Designing a minibinder for a DUF3168 domain-containing protein

This site on a DUF3168 domain-containing protein sets acidic side chains and exposed backbone beside a patch of nonpolar and aromatic residues. A binder has to cover the greasy surface while offering partners to the polar groups it takes away from water. All structures and binding effects here come from computation, and none has been tested experimentally.

Target sequence: MVEKTIKDYLQTSLGIPVRLEEEDNLGNEYVLIEKTGSGAEDHIKRATLAIQSYSMSLYGAAELNERVKEAMEKCIELDDICRCDLNSDYNYTDTSRKKYRYQAVFDIVHY

Starting minibinder, 87 residues: NLLEELEELKEKIKKGEASIEDLKRIVEIYKSSDEEYVHFRALKLAQLYLLKNPNSKEAKEVVEELKKIAKESSPSGKMFVEIFDSQ

In silico complex, binder last:
């Protein structure tokens, strides 16, 4: 699962909780990864990952999002990753729960 | 084990310690196996070598030869080269 590979990579790179689903007690600063789409052609797979950076402030979420983007620029060094392209990123504050968050969307080609 | 050797070569490339002879060994590993994943890993590692050694004319020539071998040997090899070249 490419989302697990990226989760483990980012957790090591960022040194904060990175998860594939919301959990209780993640603290003030954490990252969630959601696979929003996938496909395959022969033996090569495509995935779209929405990577959400949570913090106590909008500025903190934006800074964490920059760290995520920097780390993702290097994920092509992982064995099975062929391409990792930033599709878009933006303020994605959860107004219903009053949680500051940024979202970065990546298109990944992998084995 | 060829995958273990490719892993060792990867670490040399990331550290900037790999020589042109290491790249030629990657080509030989490709040629000595019929396993698709070995082919994928060898091609990917050849591309990483070029990324780390962008001014090496010899490296470009060796990788172009590997790409030719891959495209002529199997449909999967051709597909891998097309994916890497699309970037």

The binder's third helix lays Y37 and F40 against target D80 and Y111, while its fifth helix covers target I44, C82 and V109. Binder K10 and R41 form salt bridges with target D79, and binder K52 pairs with target E77. Each step mutates the template, meaning the best binder so far.

The first step is S76V, in the fifth helix, where the serine has no steady contact with the target. Predicted binding is stronger, and V76 enters the template. The valine packs on target H43, as binder M79 now does too, so a small nonpolar group probably extends the buried surface.

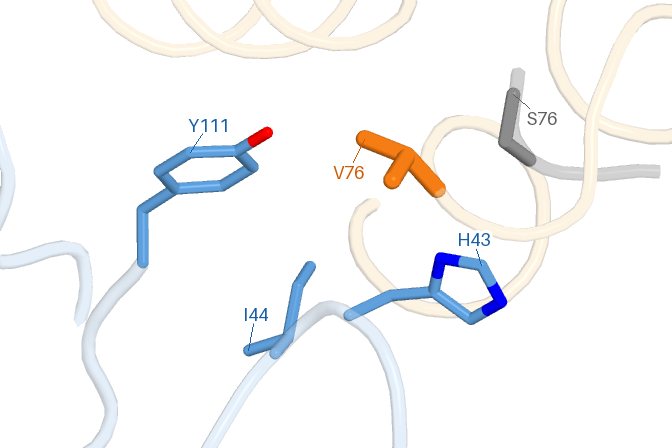
S76V beside target H43, I44 and Y111, with the old side chain gray, the new one orange and target residues blue. Dashes in these pictures mark polar contacts in a single prediction; the description keeps to bonds found in a majority of the models.

F40Y adds a hydroxyl to the third-helix ring that lies against target I44, D80, C82 and Y111. The design ranks about the same, and the template keeps F40. The tyrosine hydrogen-bonds to the backbone of target D79, but binder Y37 loses its hold on target D80, which may cancel the gain.

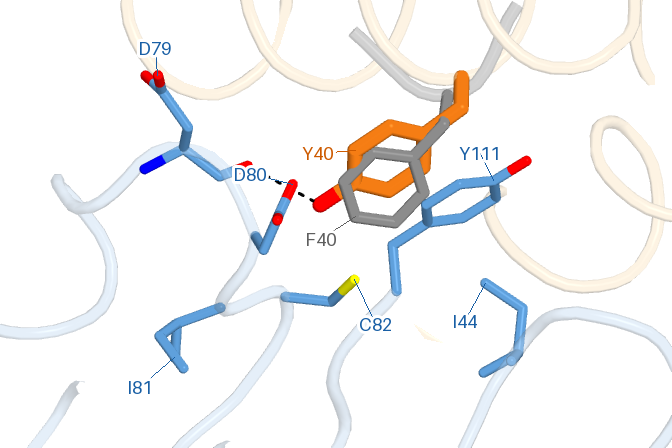
F40Y among target I44, D79, D80, C82 and Y111.

Q47R replaces a third-helix glutamine that rests on target I76 and C82 and hydrogen-bonds to the C82 backbone. Predicted affinity is much lower. Arginine keeps the backbone bond but gives up the packing, and binder E36 loses its bond to target Y111. The longer, charged side chain probably fits this spot poorly.

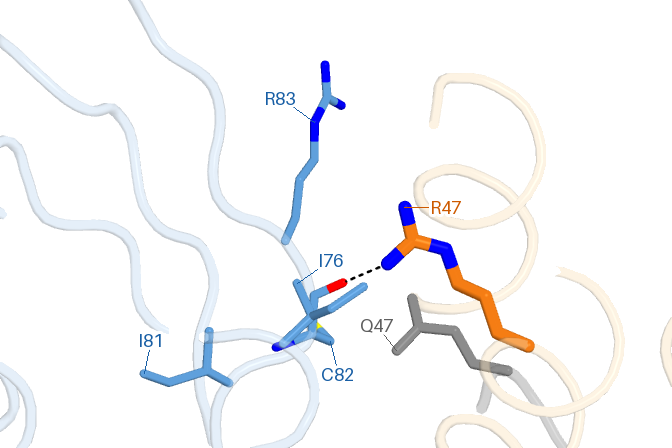
Q47R with target I76, I81, C82 and R83.

In the fifth helix, I83W enlarges a residue that contacts target I44, C82, R83 and V109. It comes out behind in the prediction. Tryptophan reaches most of the same partners, but binder M79 leaves target H43 and binder F80 leaves target I44, suggesting that the bulky ring displaces its neighbours.

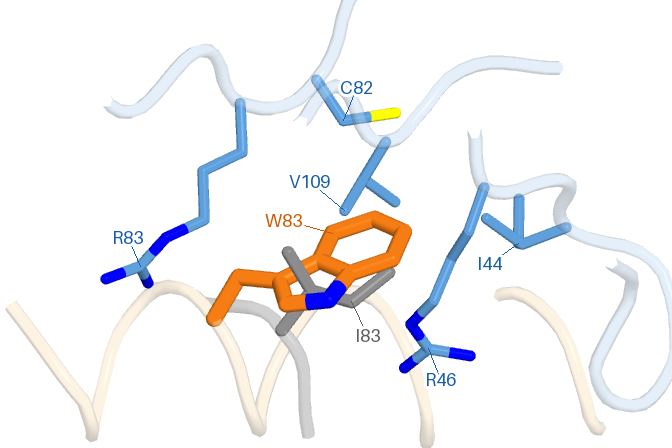
I83W against target I44, C82, R83 and V109.

F40H puts a smaller, more polar ring where phenylalanine meets target I44, D80, C82 and Y111. The design ranks far lower and cannot be placed reliably on the target. There are no new contacts to interpret, though histidine plausibly supplies too little nonpolar surface.

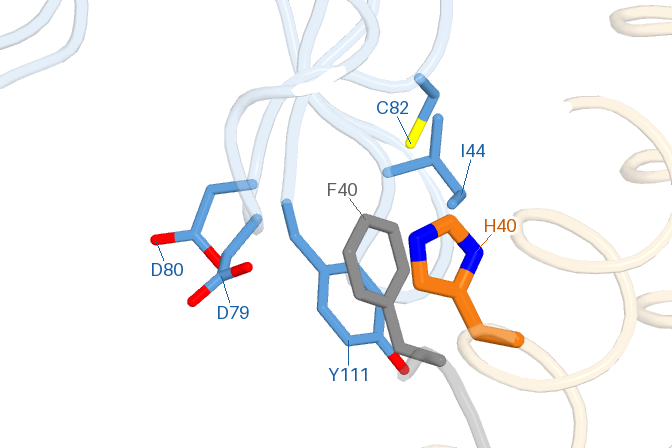
F40H with target I44, D79, D80, C82 and Y111.

K14L changes a first-helix lysine that only grazes target E77. The modelled interaction gets stronger, and L14 joins V76 in the template. Leucine packs against E77, and binder V76 now reaches target I44. Glutamate has a hydrocarbon stem beneath its charge, and covering it may be worth more than a loosely placed positive charge.

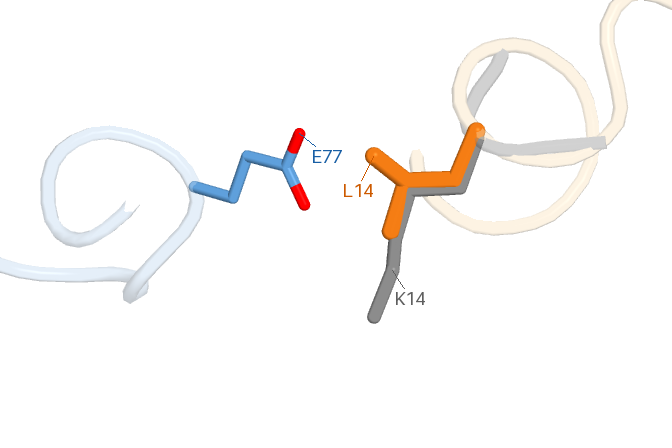
K14L next to target E77.

F40Y is now made on this updated template, where the phenylalanine still touches target I44, D80, C82 and Y111. Predicted binding is essentially unchanged, so F40 stays. Tyrosine again bonds to the backbone of target D79, this time giving up packing on I44 and C82, in what looks like an even trade.

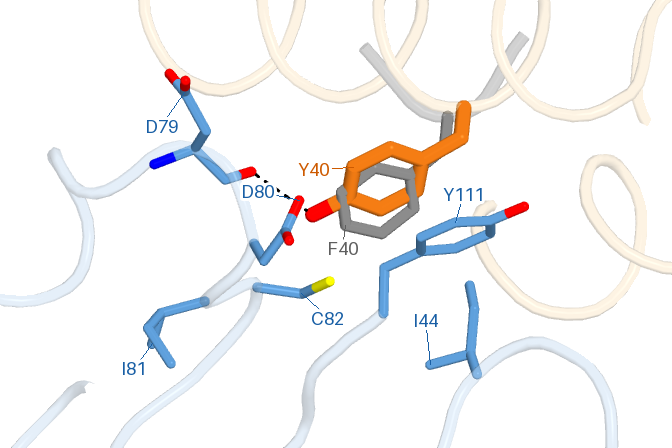
F40Y surrounded by target I44, D79, D80, C82 and Y111.

F40M/L48F/L51K alters the third helix. Binder F40 occupies its patch around target C82 and Y111, L48 brushes target E77, and L51 rests on target I76. Predicted affinity is lower. F48 gains packing on target I76 and E77, but M40 retains only C82 and Y111, and K51 scarcely reaches I76. Lost nonpolar contact may outweigh the gain, though the mutations cannot be judged separately here.

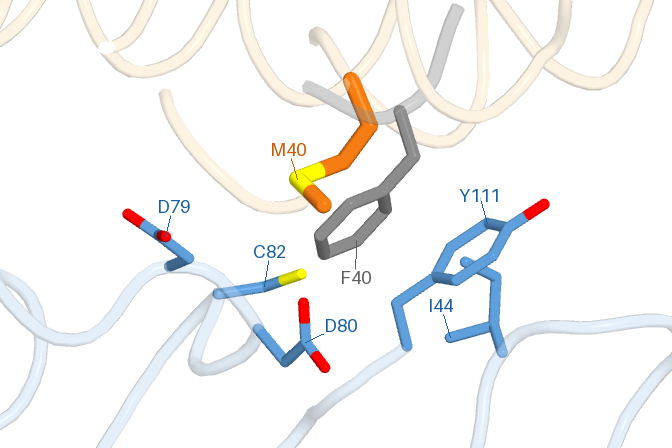
F40M with target I44, D79, D80, C82 and Y111.

E36G removes a third-helix side chain that both hydrogen-bonds to and leans on target H43 and Y111. The modelled interaction gets weaker. Glycine keeps only a glancing contact with Y111, and binder P75 and M79 come away from target H43. The glutamate seems to secure this edge, and glycine may also loosen the helix.

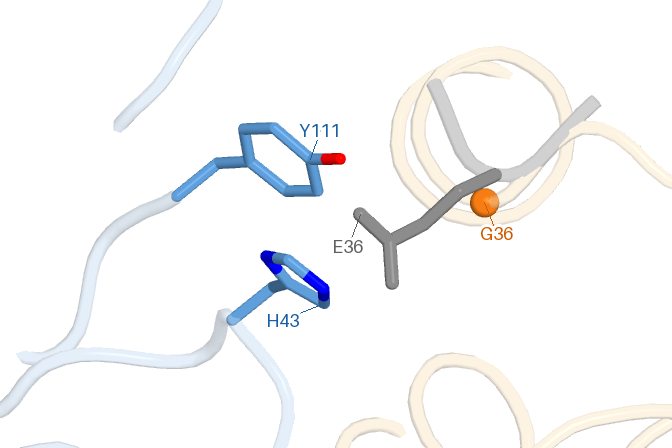
E36G beside target H43 and Y111.

S86P changes a loop serine near the binder's end that hydrogen-bonds to target R83 through both side chain and backbone. It comes out far behind in the prediction. Proline hardly meets the arginine, although the backbone of binder I83 picks up a bond to it. Losing the hydroxyl and constraining the backbone are both plausible causes.

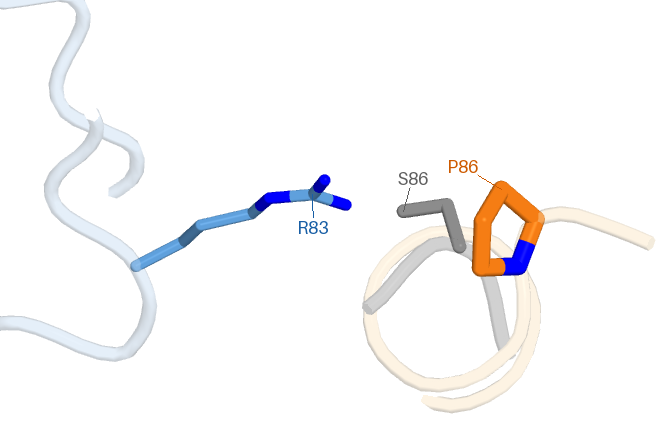
S86P next to target R83.

The next step is Q47G/P75A/M79Y. Binder Q47 bonds to the backbone of target C82, while in the fifth helix P75 touches target H43 and M79 touches target H43 and I44. Predicted binding is much weaker. G47 makes no lasting contact, A75 stays on target H43, and Y79 shifts to target E41. Packing on target I76, I44 and C82 also thins, which may explain the drop without singling out a mutation.

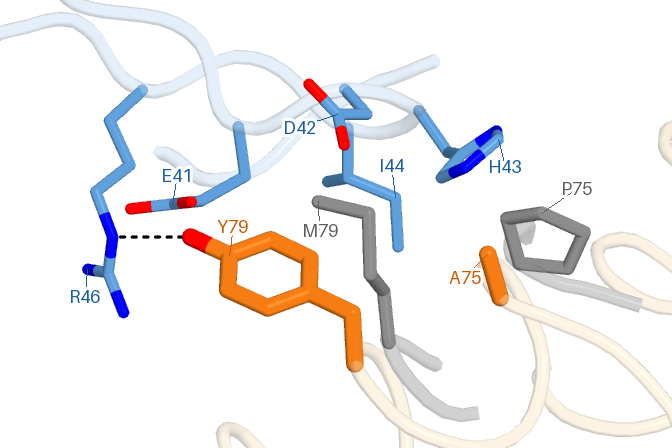
M79Y and P75A with target E41, D42, H43 and I44.

F40M by itself swaps the ring lying on target I44, D80, C82 and Y111 for a flexible chain. The design ranks far lower, with no dependable binding arrangement. Nonpolar character alone appears insufficient here. The same mutation did less harm alongside L48F/L51K, so those changes may have partly compensated.

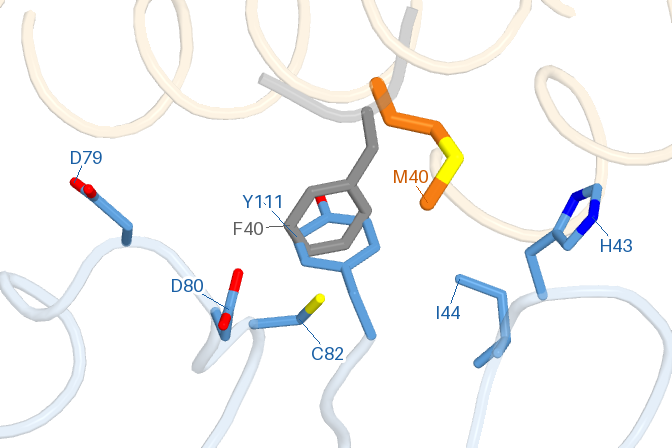
F40M among target H43, I44, D80, C82 and Y111.

K10E/E36Y/F40Y changes the first-helix lysine paired with target D79, the glutamate bonded to target H43 and Y111, and the central phenylalanine. Predicted affinity is far lower. E10 puts a negative charge near target D79, and Y36 touches target H43 without the old hydrogen bonds. Y40 bonds to the backbone of target D79 and D80. Since F40Y alone is neutral, the charge repulsion and lost bonds are the likelier causes.

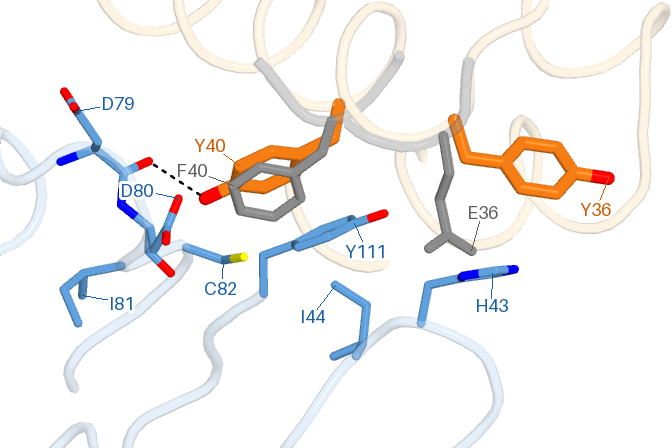
F40Y and E36Y with target H43, D79, D80, C82 and Y111.

M79P replaces the fifth-helix methionine that lies across target H43 and I44. It comes out about level in the prediction, and the template stays as it is. Proline holds on to I44, while binder F80 and I83 lose touch with it. The contacts do not explain why these losses, and a proline in a helix, are tolerated.

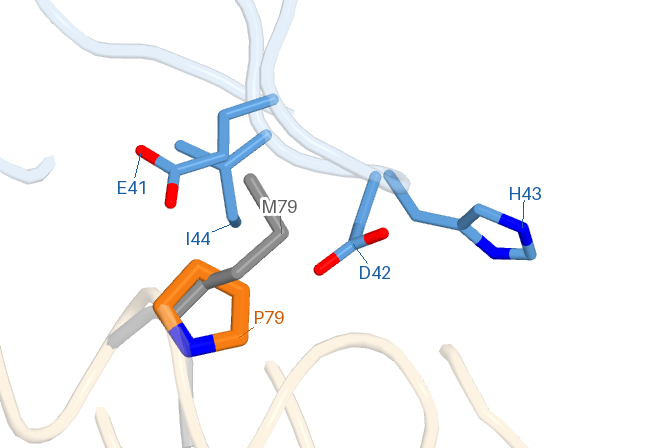
M79P beside target E41, D42, H43 and I44.

In Y37F/L48E/S86P, the original tyrosine bonds to target D80 and packs against D80 and Y111, the leucine skims target E77, and the serine bonds to target R83. The modelled interaction gets much weaker, and the binder's position becomes uncertain. S86P is very costly alone and could account for this, leaving the other effects unknown.

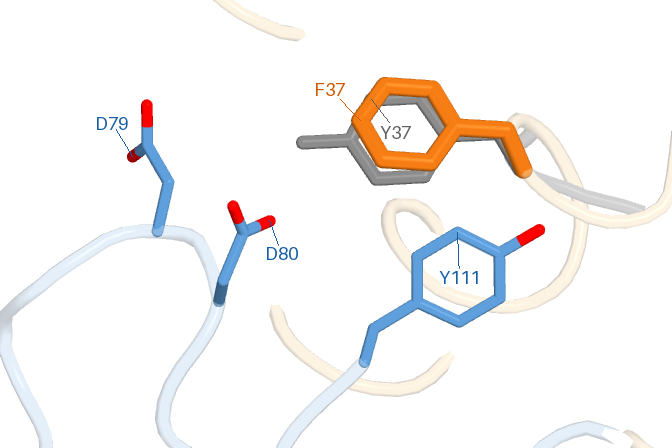
Y37F with target D79, D80 and Y111.

Y37G/F40W/K52N changes both third-helix rings that cover target D80 and Y111, plus the lysine paired with target E77. The design ranks far lower. W40 keeps the phenylalanine's partners, adds target H110 and bonds to the target D79 backbone. However, G37 is almost out of reach of target Y111, and N52 has no steady partner. The larger ring apparently cannot offset these losses, or brings a cost of its own.

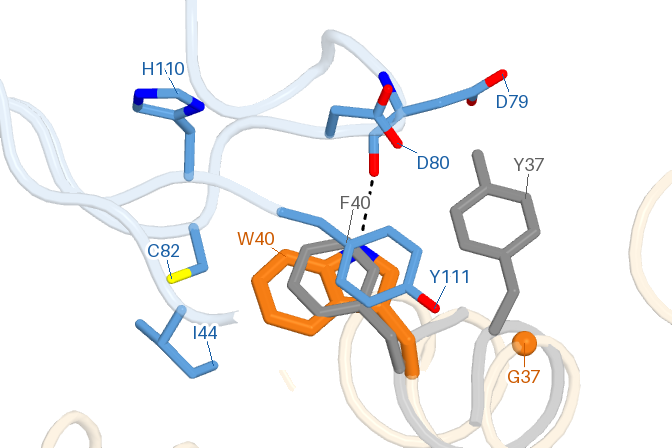
F40W and Y37G among target D79, D80, C82, H110 and Y111.

F40L/L48Y/S86E replaces the ring on target C82 and Y111, the leucine near target E77, and the serine bonded to target R83. Predicted binding is far weaker, and no trustworthy complex emerges. This agrees with the cost of F40M and S86P, but the blame cannot be divided.

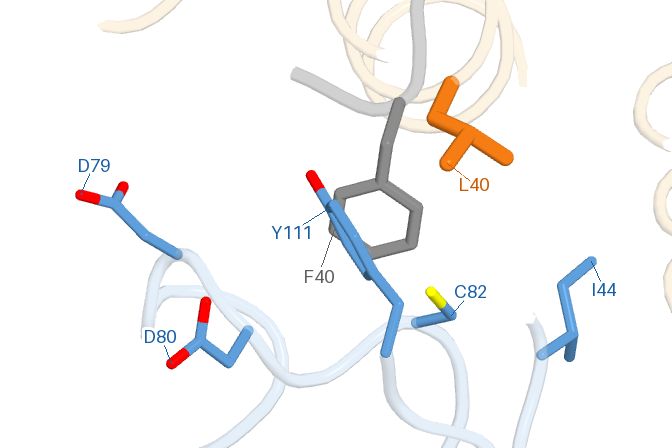
F40L with target I44, D79, D80, C82 and Y111.

E7N/F40Y/K67Y changes a first-helix glutamate close to the like-charged target D79, the phenylalanine on target I44, D80, C82 and Y111, and a fourth-helix lysine with no steady target contact. The design comes out ahead in the prediction and becomes the template. Y40 bonds to the backbone of target D79 and D80, while neither N7 nor Y67 holds a contact. Binder K10 and K44 gain bonds to the backbone of target E77 and L78, respectively, and binder Q47 loses its bond to target C82. Because F40Y alone is neutral, relief of charge repulsion is a plausible explanation, although no step isolates E7N or K67Y.

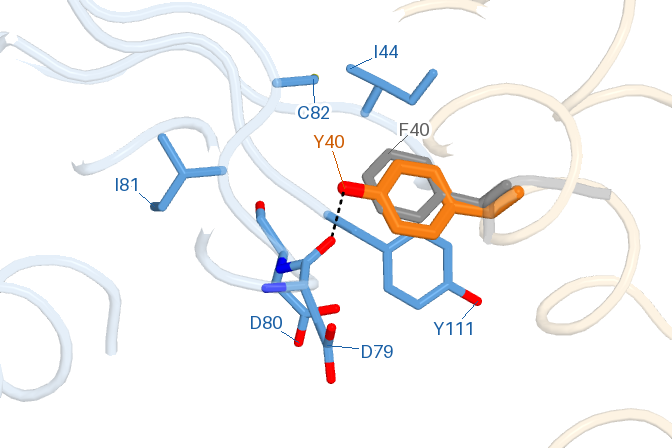
F40Y against target I44, D79, D80, C82 and Y111.

The best design overall carries E7N/K14L/F40Y/K67Y/S76V. Its predicted binding is far stronger than that of the starting design, and its interface is modelled with confidence.

Final sequence: NLLEELNELKEKILKGEASIEDLKRIVEIYKSSDEEYVHYRALKLAQLYLLKNPNSKEAKEVVEELYKIAKESSPVGKMFVEIFDSQ

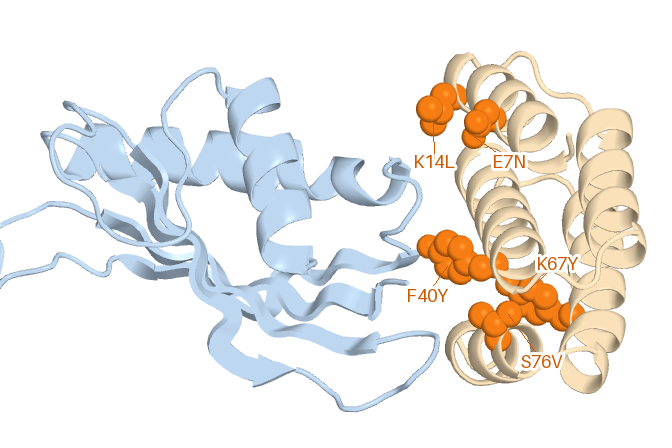
The final complex, with the target pale blue, the binder pale orange and the side chains that differ from the start as orange spheres.

Against this target, the predictions favor phenylalanine or tyrosine at binder position 40, lying with Y37 over target D80 and Y111. Histidine and methionine fare badly there, while leucine and tryptophan appear only in losing combinations. Around this centre, moderately sized nonpolar side chains do well: V76 on target H43 and I44, I83 on target I44, and L14 on target E77. Tryptophan at binder position 83 is disfavored, whereas position 79 tolerates proline.

For the target's acidic stretch, the favored designs keep binder K10, R41 and K52 as charge partners and K44 as a donor to the backbone. Acidic residues at binder positions 7 and 10 are probably best avoided, though that evidence comes from combined mutations. At the edges, the predictions favor binder E36 for hydrogen bonds to target H43 and Y111. They also prefer glutamine to arginine at binder position 47 and serine to proline at 86, even though neither position is among the final design's main contacts.